A binder for this site on the probable GTP-binding protein EngB faced a mixed chemical problem. The surface, mostly helical, placed hydrophobic side chains among polar and charged ones, and covering the first kind risked stripping water from the second without supplying new partners. The binder was a nanobody, edited in a series of variants, each compared with the best design so far, called the reference. All structures and binding effects described here were computed and would need experiments to confirm them.

Target sequence: MKTFSFRTSEDSISFKDYSELKKYGLPEICFTGRSNVGKSSLINAITNRKSLASTSNKPGHTRKIFFYNISRKFMLVDLPGYGYAQVSKRKIEEISQLVFLYLTKRTYLKKVYILIDSRHGFKESDINFLEFIKSNNITYQIVFTKTDKVSHKEREKLIQGIQFHKLIKNNNPFFTSSKTKLGIKDIKKQIINILSENG

Starting nanobody: QVQLVESGGGLVQPGGRLRLSCAASGFTFIIYKMQWYRQSPGTERELVAAINTNGRNIDYGDSVKGRFTISRDNAKTTVYLEMNSLKPEDTATYYCSATLFAGRYWGRGTQVTVSS

Here is the predicted structure of the unmutated complex.
Amino acid sequence: MKTFSFRTSEDSISFKDYSELKKYGLPEICFTGRSNVGKSSLINAITNRKSLASTSNKPGHTRKIFFYNISRKFMLVDLPGYGYAQVSKRKIEEISQLVFLYLTKRTYLKKVYILIDSRHGFKESDINFLEFIKSNNITYQIVFTKTDKVSHKEREKLIQGIQFHKLIKNNNPFFTSSKTKLGIKDIKKQIINILSENG
Amino acid sequence: QVQLVESGGGLVQPGGRLRLSCAASGFTFIIYKMQWYRQSPGTERELVAAINTNGRNIDYGDSVKGRFTISRDNAKTTVYLEMNSLKPEDTATYYCSATLFAGRYWGRGTQVTVSS
């Protein structure tokens, strides 16, 4: 497959209920993680936009799936985060249901990028999410974000943590920074490879 | 309102059988992984069995493998624990649990006592 622009000027399409999701006929590449992991900044860096995916203070933004059409080659999917610190139990249930149905029922989904803040490493909710992902045979990639905020020693500890954990042993994570653009090209290259496999 | 209501506990002789049930309501049962835990006084709560949303991935604690069977009925929103060849060491309060990656619900528990 030829390279293509990851830049898009199109507005996002959003849904808060799985039953409302439309069939776009394109491969879907999904991003998720704990709240404040840097998901919006990473998406903006990938798509070369200032505010395509905001950390929006708009009401209900965290409860929706956002779709961005990337050069009519694939849909970039901004999935609601998990590990909610300031959301009611009812809202957590609604978001979790949406996330569960998308990840298990959506046939267009090709890969889930699971974002982990380099400063904090894996939390219990990340491990629960990874267990869910693996038990459902969902294709994923671990991405450490905000890597510019950690030392080489701290980065080595993250790699060692992966090797000690049964669930994620033998994973080769990406290390990224939306500030320095570290690892952004690696993500784009992997996406292009995934799309080439689907023709 | 979320509820997990365990039933089927009681007093049974060593080598006996019990069937525990956990009726669930107030949440979307079919998207939750279900578990049974147990706890004896002075011990930490331990996993007994777990079953994923579609019933295909099942885990058992080492001490109950081969004796206990977990199952779920998604139409009745109920999870079961068939307990065979019961031993005095199985005496505990048994708790139903439901988990999704964002949270966990617990039932109140049901007492199982294995004694002559």

Numbering ran sequentially along each chain, without an antibody numbering scheme. Every edited residue belonged to the binder, and the partners it contacted belonged to the target.

The first variant, A102K+Y105W, altered CDR3, where Ala102 grazed the target's Tyr84 and Tyr105 hydrogen-bonded to its Glu93. Predicted affinity decreased, and the starting design remained the reference. No reliable binding arrangement emerged. Removing the tyrosine hydroxyl or introducing a charge at 102 could each have been responsible.

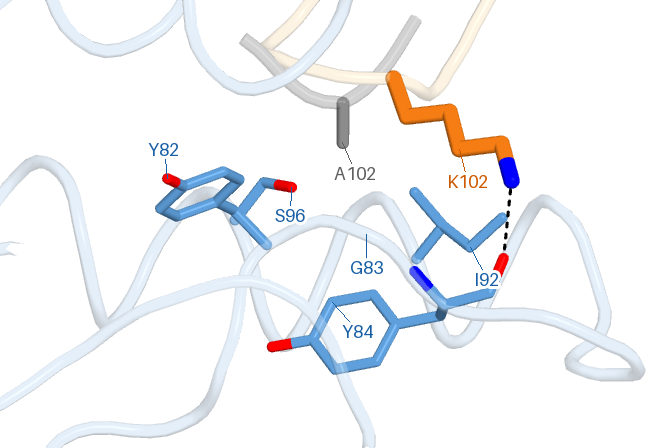
A102K near target Tyr82, Tyr84 and Ile92, with the old side chain gray, the new one orange and target residues blue. These views use one predicted model apiece and draw its polar contacts as dashes; the description keeps to bonds found in a majority of the models.

In I31R+F101Y, the replaced CDR1 residue Ile31 had rested against the target's Gln97 and Phe100, and Phe101 of CDR3 against Ser96, Val99, Phe129 and Phe132. This variant was predicted to bind more weakly and was dropped. Its placement was uncertain, but both edits brought polar groups to largely hydrophobic contacts, where shedding water may have been costly.

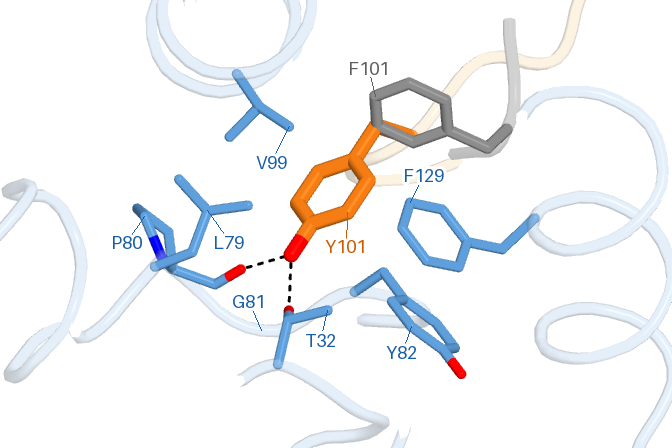
F101Y with target Tyr82, Val99 and Phe129.

I31T changed only the isoleucine lying against target Gln97 and Phe100. It was predicted to stabilize the complex and became the reference. Threonine kept both contacts and added a hydrogen bond to Gln97, while binder Phe101 gained contact with target Phe100. A small side chain with both a methyl and a hydroxyl probably suited this boundary between polar and aromatic surface.

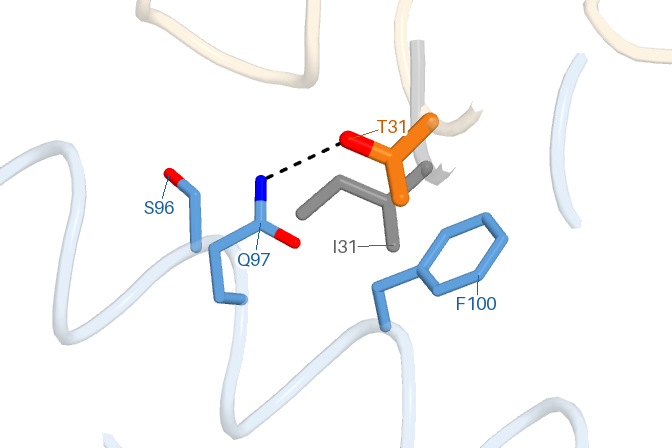
I31T with target Ser96, Gln97 and Phe100.

T28S+Y32F trimmed two CDR1 residues: Thr28, which touched the target's Gln97, and Tyr32, which lay against Glu93 and hydrogen-bonded to it. Predicted affinity decreased sharply, and the edits were discarded. The complex could not be modelled with confidence. Phenylalanine lacks a hydroxyl to offer the carboxylate, a plausible cost, although the loss of threonine's methyl could also have mattered.

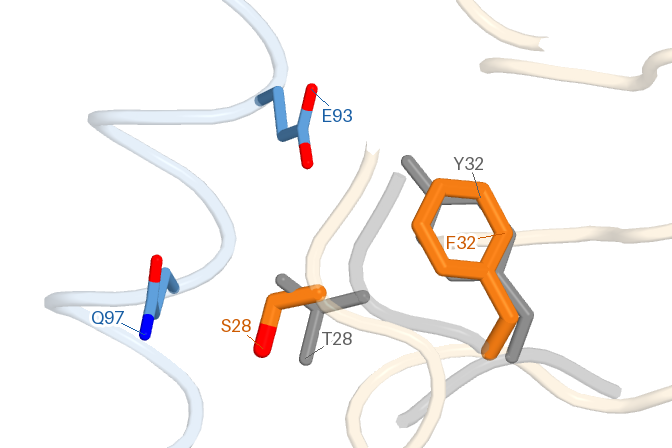
T28S+Y32F with target Glu93 and Gln97.

Y32T+N57G replaced the same Glu93-binding tyrosine along with Asn57 of CDR2, which only brushed target Ser135. The pair was predicted to destabilize the complex strongly, so the reference stood. Again there was no trustworthy structure. Threonine may have been too short to reach Glu93, and glycine may have loosened CDR2.

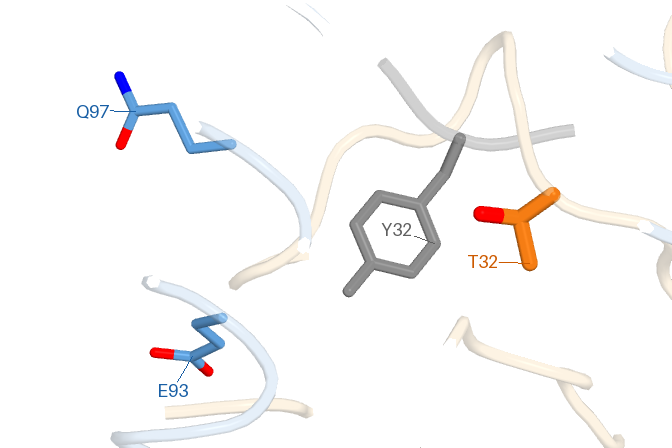
Y32T with target Glu93 and Gln97.

T53N concerned a CDR2 threonine with no persistent target contact in the reference. Predicted affinity increased, and the edit was carried forward. Asn53 made only glancing contact with the target's Phe100 and Asn136, too little to explain the gain clearly.

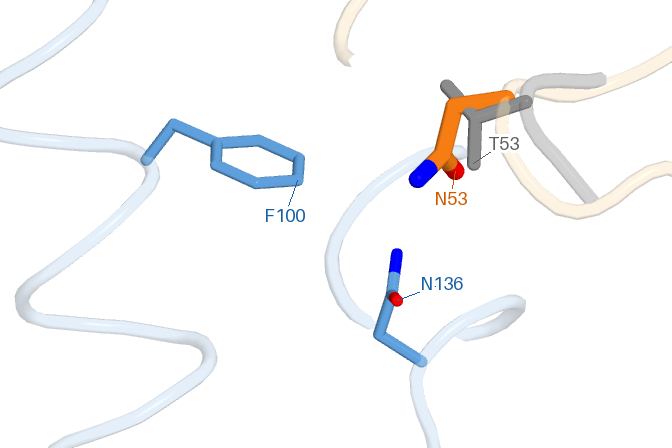
T53N with target Phe100 and Asn136.

T31F+N57L put hydrophobic side chains in place of Thr31, which hydrogen-bonded to target Gln97 and touched Phe100, and Asn57, at the edge of Ser135. The variant was predicted to bind more weakly and was set aside. Phe31 contacted Gln97, Phe100 and Leu101, Leu57 lay against Ser135, and binder Asn52 gained a hydrogen bond to that serine. However, the hydrogen bond from position 31 vanished, and binder Thr28 lost contact with Gln97. The added hydrophobic surface apparently did not compensate.

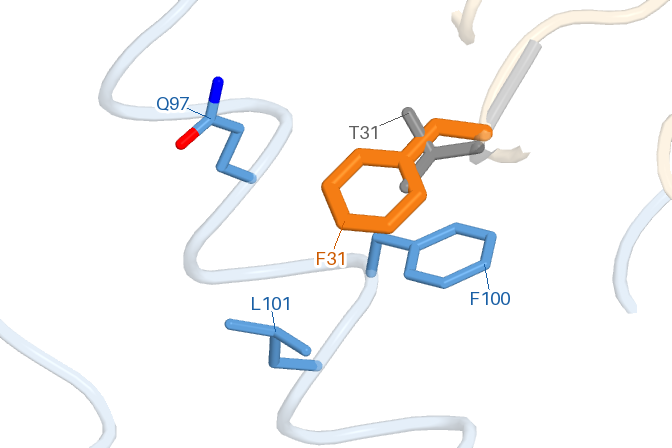
T31F with target Gln97, Phe100 and Leu101.

L100N+F101W returned to CDR3. Leu100 touched the target's Ser96, while Phe101 contacted Ser96, Val99, Phe100, Phe129 and Phe132 and made a backbone hydrogen bond to Asn128. Together the edits were predicted to stabilize the complex, giving a new reference. Trp101 reached target Tyr82 while keeping most of the hydrophobic contacts, and Asn100 now supplied the backbone bond to Asn128. Elsewhere, binder Phe27, Ile30 and Asn53 gained contacts, although Thr31 let go of Gln97. The larger ring may have filled the aromatic patch better, but its effect was not isolated.

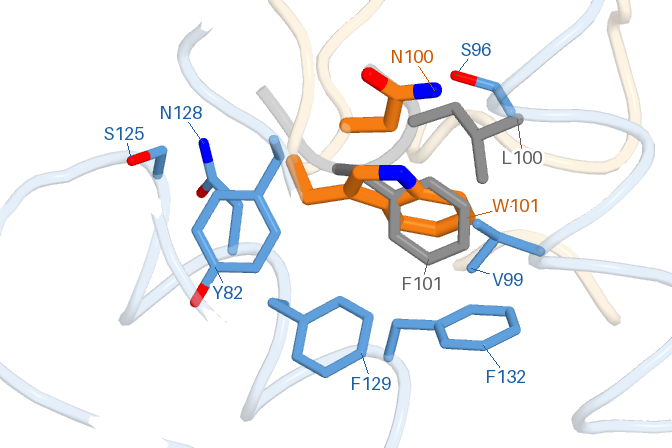
L100N+F101W with target Tyr82, Ser96, Val99, Asn128, Phe129 and Phe132.

I30V+Y32S shortened CDR1's Ile30, which sat against target Phe100, and Tyr32, the partner of Glu93. A large decrease in predicted affinity followed, and neither edit was kept. Val30 still touched Phe100, but Ser32 had no lasting target contact. New hydrogen bonds from CDR2 to target Ser135 did not offset this, suggesting that a hydroxyl at 32 helped only if it could reach Glu93.

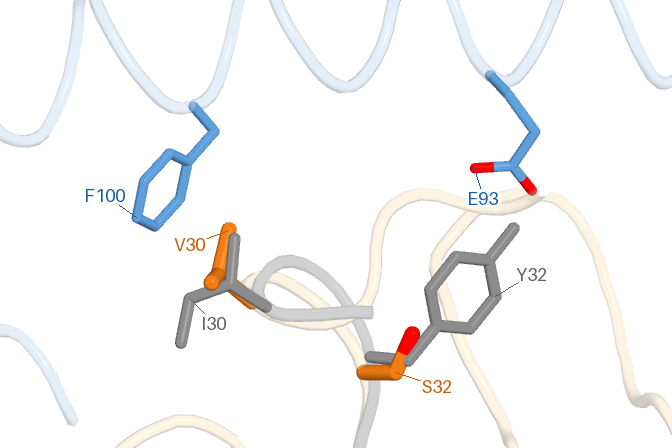
I30V+Y32S with target Glu93 and Phe100.

I30P+Y32E revisited those two contacts with target Phe100 and Glu93. This variant was predicted to bind much more weakly and was rejected. Pro30 remained against Phe100, but Glu32 placed a negative charge beside Glu93, and binder Tyr105 lost its hydrogen bond to that residue. Repulsion was the likely problem, though proline may also have strained the loop.

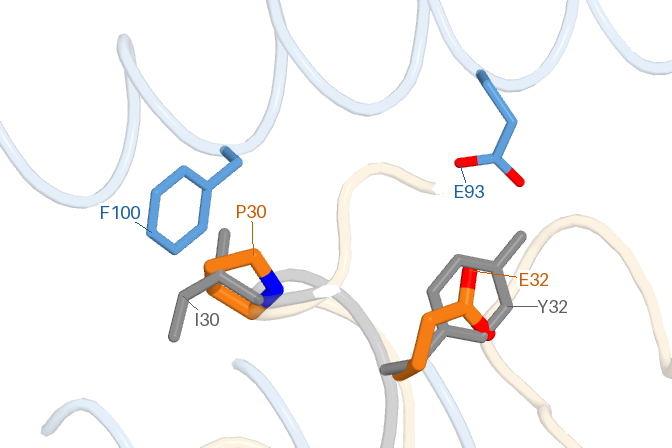
I30P+Y32E with target Glu93 and Phe100.

F27M+N54S replaced Phe27 in CDR1, which leaned on the target's Glu93, and Asn54 in CDR2, which hydrogen-bonded to Asn136. The edits were predicted to destabilize the complex and were not retained. Met27 scarcely reached Glu93, and Ser54 made no consistent contact, so either loss could have contributed.

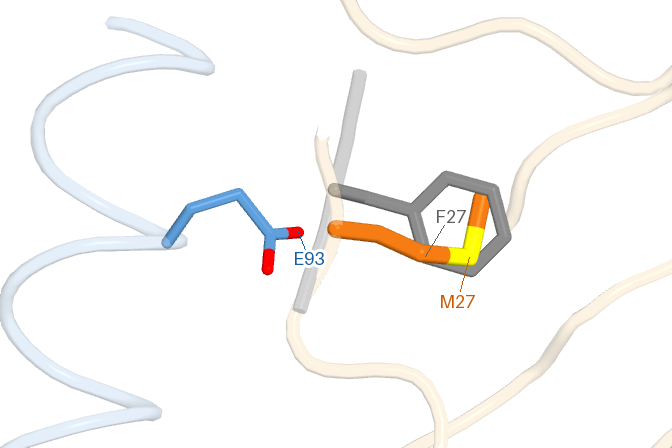
F27M with target Glu93.

I30Y enlarged the isoleucine resting on target Phe100. Predicted affinity was essentially unchanged, and the reference kept Ile30. Tyrosine preserved that contact and added a hydrogen bond to target Gln97. Such a bond may merely replace one that both groups already make with water.

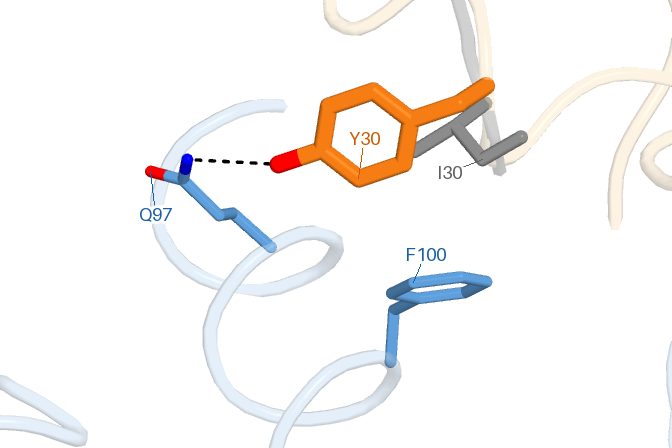
I30Y with target Gln97 and Phe100.

Y32K+K33R exchanged the Glu93-binding tyrosine and the neighbouring Lys33, which formed a salt bridge with the target's Glu131. The variant was predicted to bind more tightly and took over as the reference. Lys32 formed a salt bridge with Glu93, whereas Arg33 only skimmed Glu131 in this model, and binder Asn52 gained contact with target Ser135. Although the edits were not separated, the pattern at 32 suggested that the side chain needed enough length to reach Glu93 and a donor or positive charge to complement it.

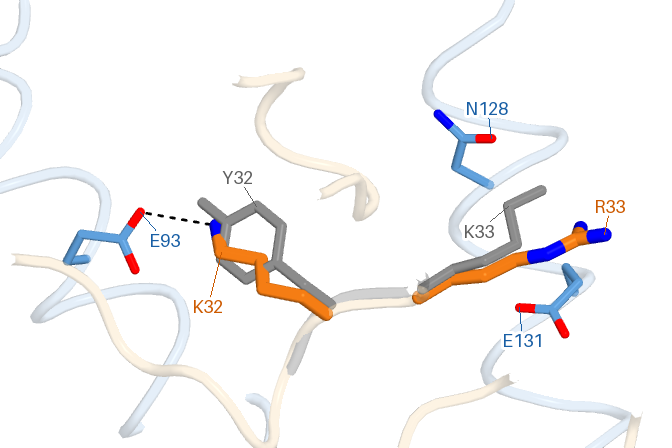
Y32K+K33R with target Glu93, Asn128 and Glu131.

W101S removed the ring that contacted the target's Tyr82, Ser96, Val99, Phe129 and Phe132. This single edit was predicted to destabilize the complex severely, and tryptophan stayed. No dependable pose was found. Serine presumably left the hydrophobic patch uncovered, pointing to position 101 as an anchor.

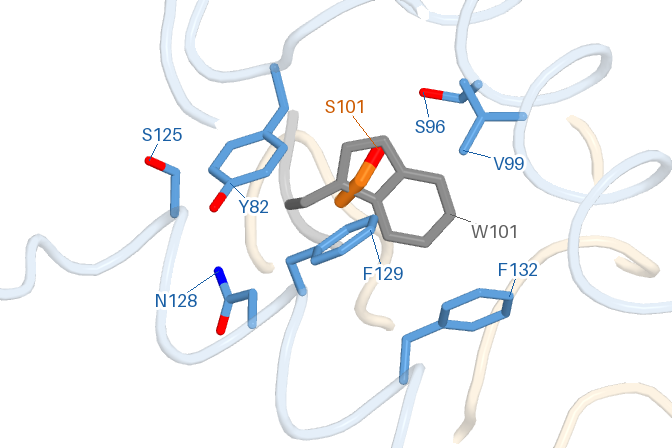
W101S with target Tyr82, Val99, Phe129 and Phe132.

N57S shortened an asparagine that now lay against target Ser135. The variant was predicted to bind about as tightly as the reference, which was retained. Ser57 lightly touched Glu131 and Ser135, consistent with a peripheral position that accepted either small polar residue.

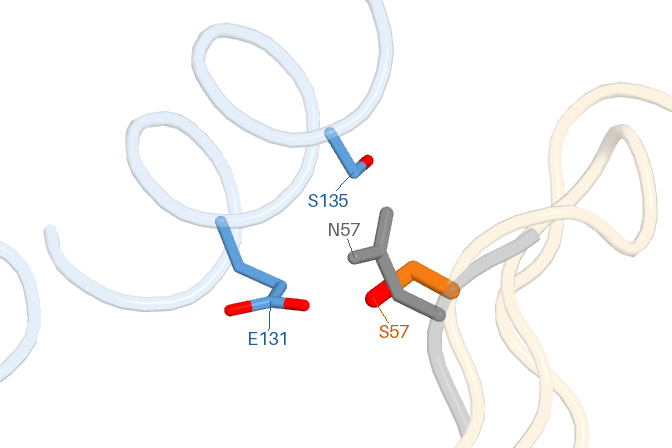
N57S with target Glu131 and Ser135.

T28I+A102M altered Thr28, which touched target Gln97 and hydrogen-bonded to Glu93 through its backbone, and Ala102, which barely reached Ile92 and Ser96. Predicted affinity increased, making this the reference. Ile28 kept both interactions and also packed against Glu93, while Met102 extended onto the target's Tyr82, Ile92 and Ile95. Methionine's flexible, nonpolar chain plausibly covered surface that alanine had left open, although either edit could have driven the gain. It came despite binder Asp59 now lying near the like-charged target Glu131.

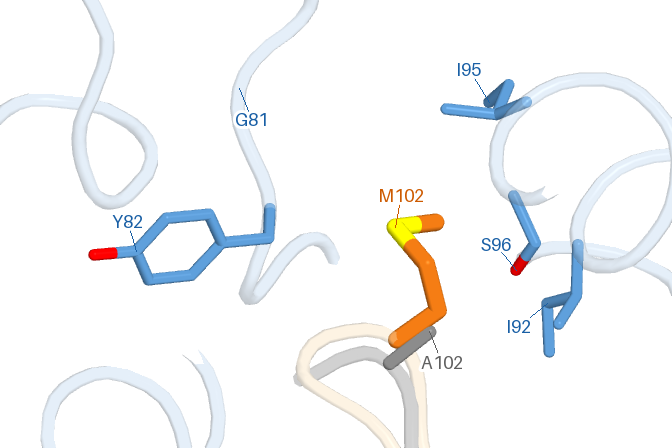
A102M with target Tyr82, Ile92 and Ile95.

F27Q changed only the phenylalanine lying against target Glu93. The edit was predicted to weaken binding and was dropped. Gln27 still contacted Glu93, but binder Asn52 and Asn57 lost their contacts with target Ser135, even as Asn54 gained a bond to its backbone. The local contacts offered little explanation; the ring may have helped shape CDR1, which would also fit the earlier methionine variant.

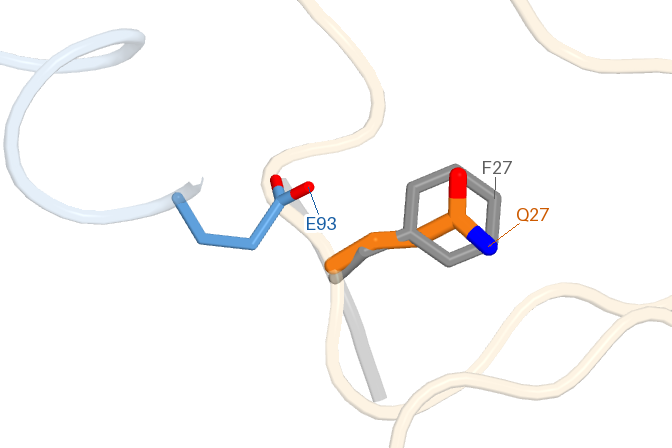
F27Q with target Glu93.

N53E+W101N replaced Asn53, which by now touched target Phe132 and hydrogen-bonded to Asn136, and Trp101, seated in the hydrophobic patch. Predicted affinity decreased steeply, leaving the reference in place. The binding arrangement was uncertain. Losing the large ring was probably enough, given the result with serine, so the effect of Glu53 remained unknown.

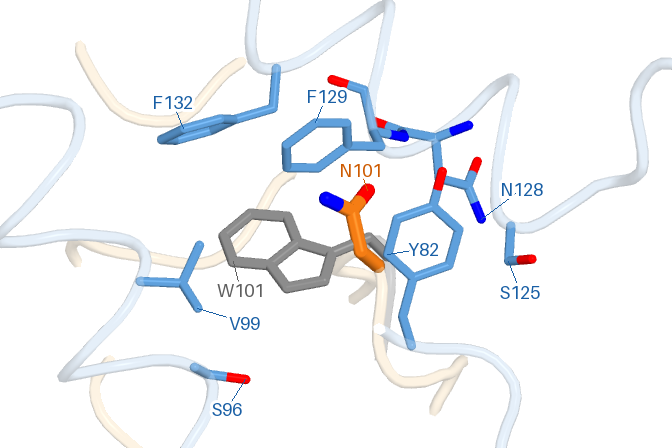
W101N laid onto the reference pose, with target Tyr82, Val99, Phe129 and Phe132.

The best design overall was the reference established by T28I+A102M, carrying T28I+I31T+Y32K+K33R+T53N+L100N+F101W+A102M relative to the start. It was predicted to bind far more tightly than the starting nanobody, and its interface was modelled with confidence.

Final nanobody: QVQLVESGGGLVQPGGRLRLSCAASGFIFITKRMQWYRQSPGTERELVAAINNNGRNIDYGDSVKGRFTISRDNAKTTVYLEMNSLKPEDTATYYCSATNWMGRYWGRGTQVTVSS

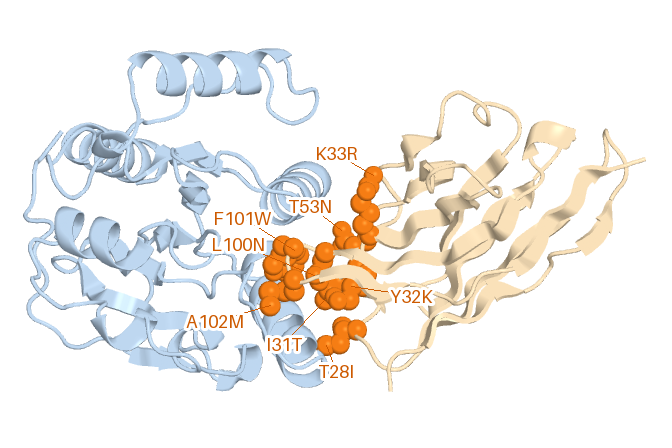
The whole final complex, with the target pale blue, the binder pale orange and side chains that differ from the start as orange spheres.

Taken together, the predictions favored a hydrophobic anchor surrounded by well-matched polar groups. Binder position 101 called for a large aromatic side chain against the target's Tyr82, Val99, Phe100, Phe129 and Phe132, with methionine at 102 extending the coverage to Ile92 and Ile95. The target's Glu93 was the main polar focus, met by Lys32, the Tyr105 hydroxyl and the backbone of Ile28. The predictions also favored phenylalanine at 27, threonine at 31 and asparagine at 53. In the final model, binder Asn53 and Asn54 hydrogen-bonded to target Asn136, while Arg33 and Arg104 formed salt bridges with target Glu131 and Glu124. Positions 30 and 57 each tolerated a substitution without benefit.

The clearest things to avoid were a small polar residue at 101 and, judging from paired edits, a short, nonpolar or acidic residue at 32. Extra contacts alone did not ensure tighter predicted binding; what the predictions generally favored was a side chain that both reached its partner and matched its chemistry.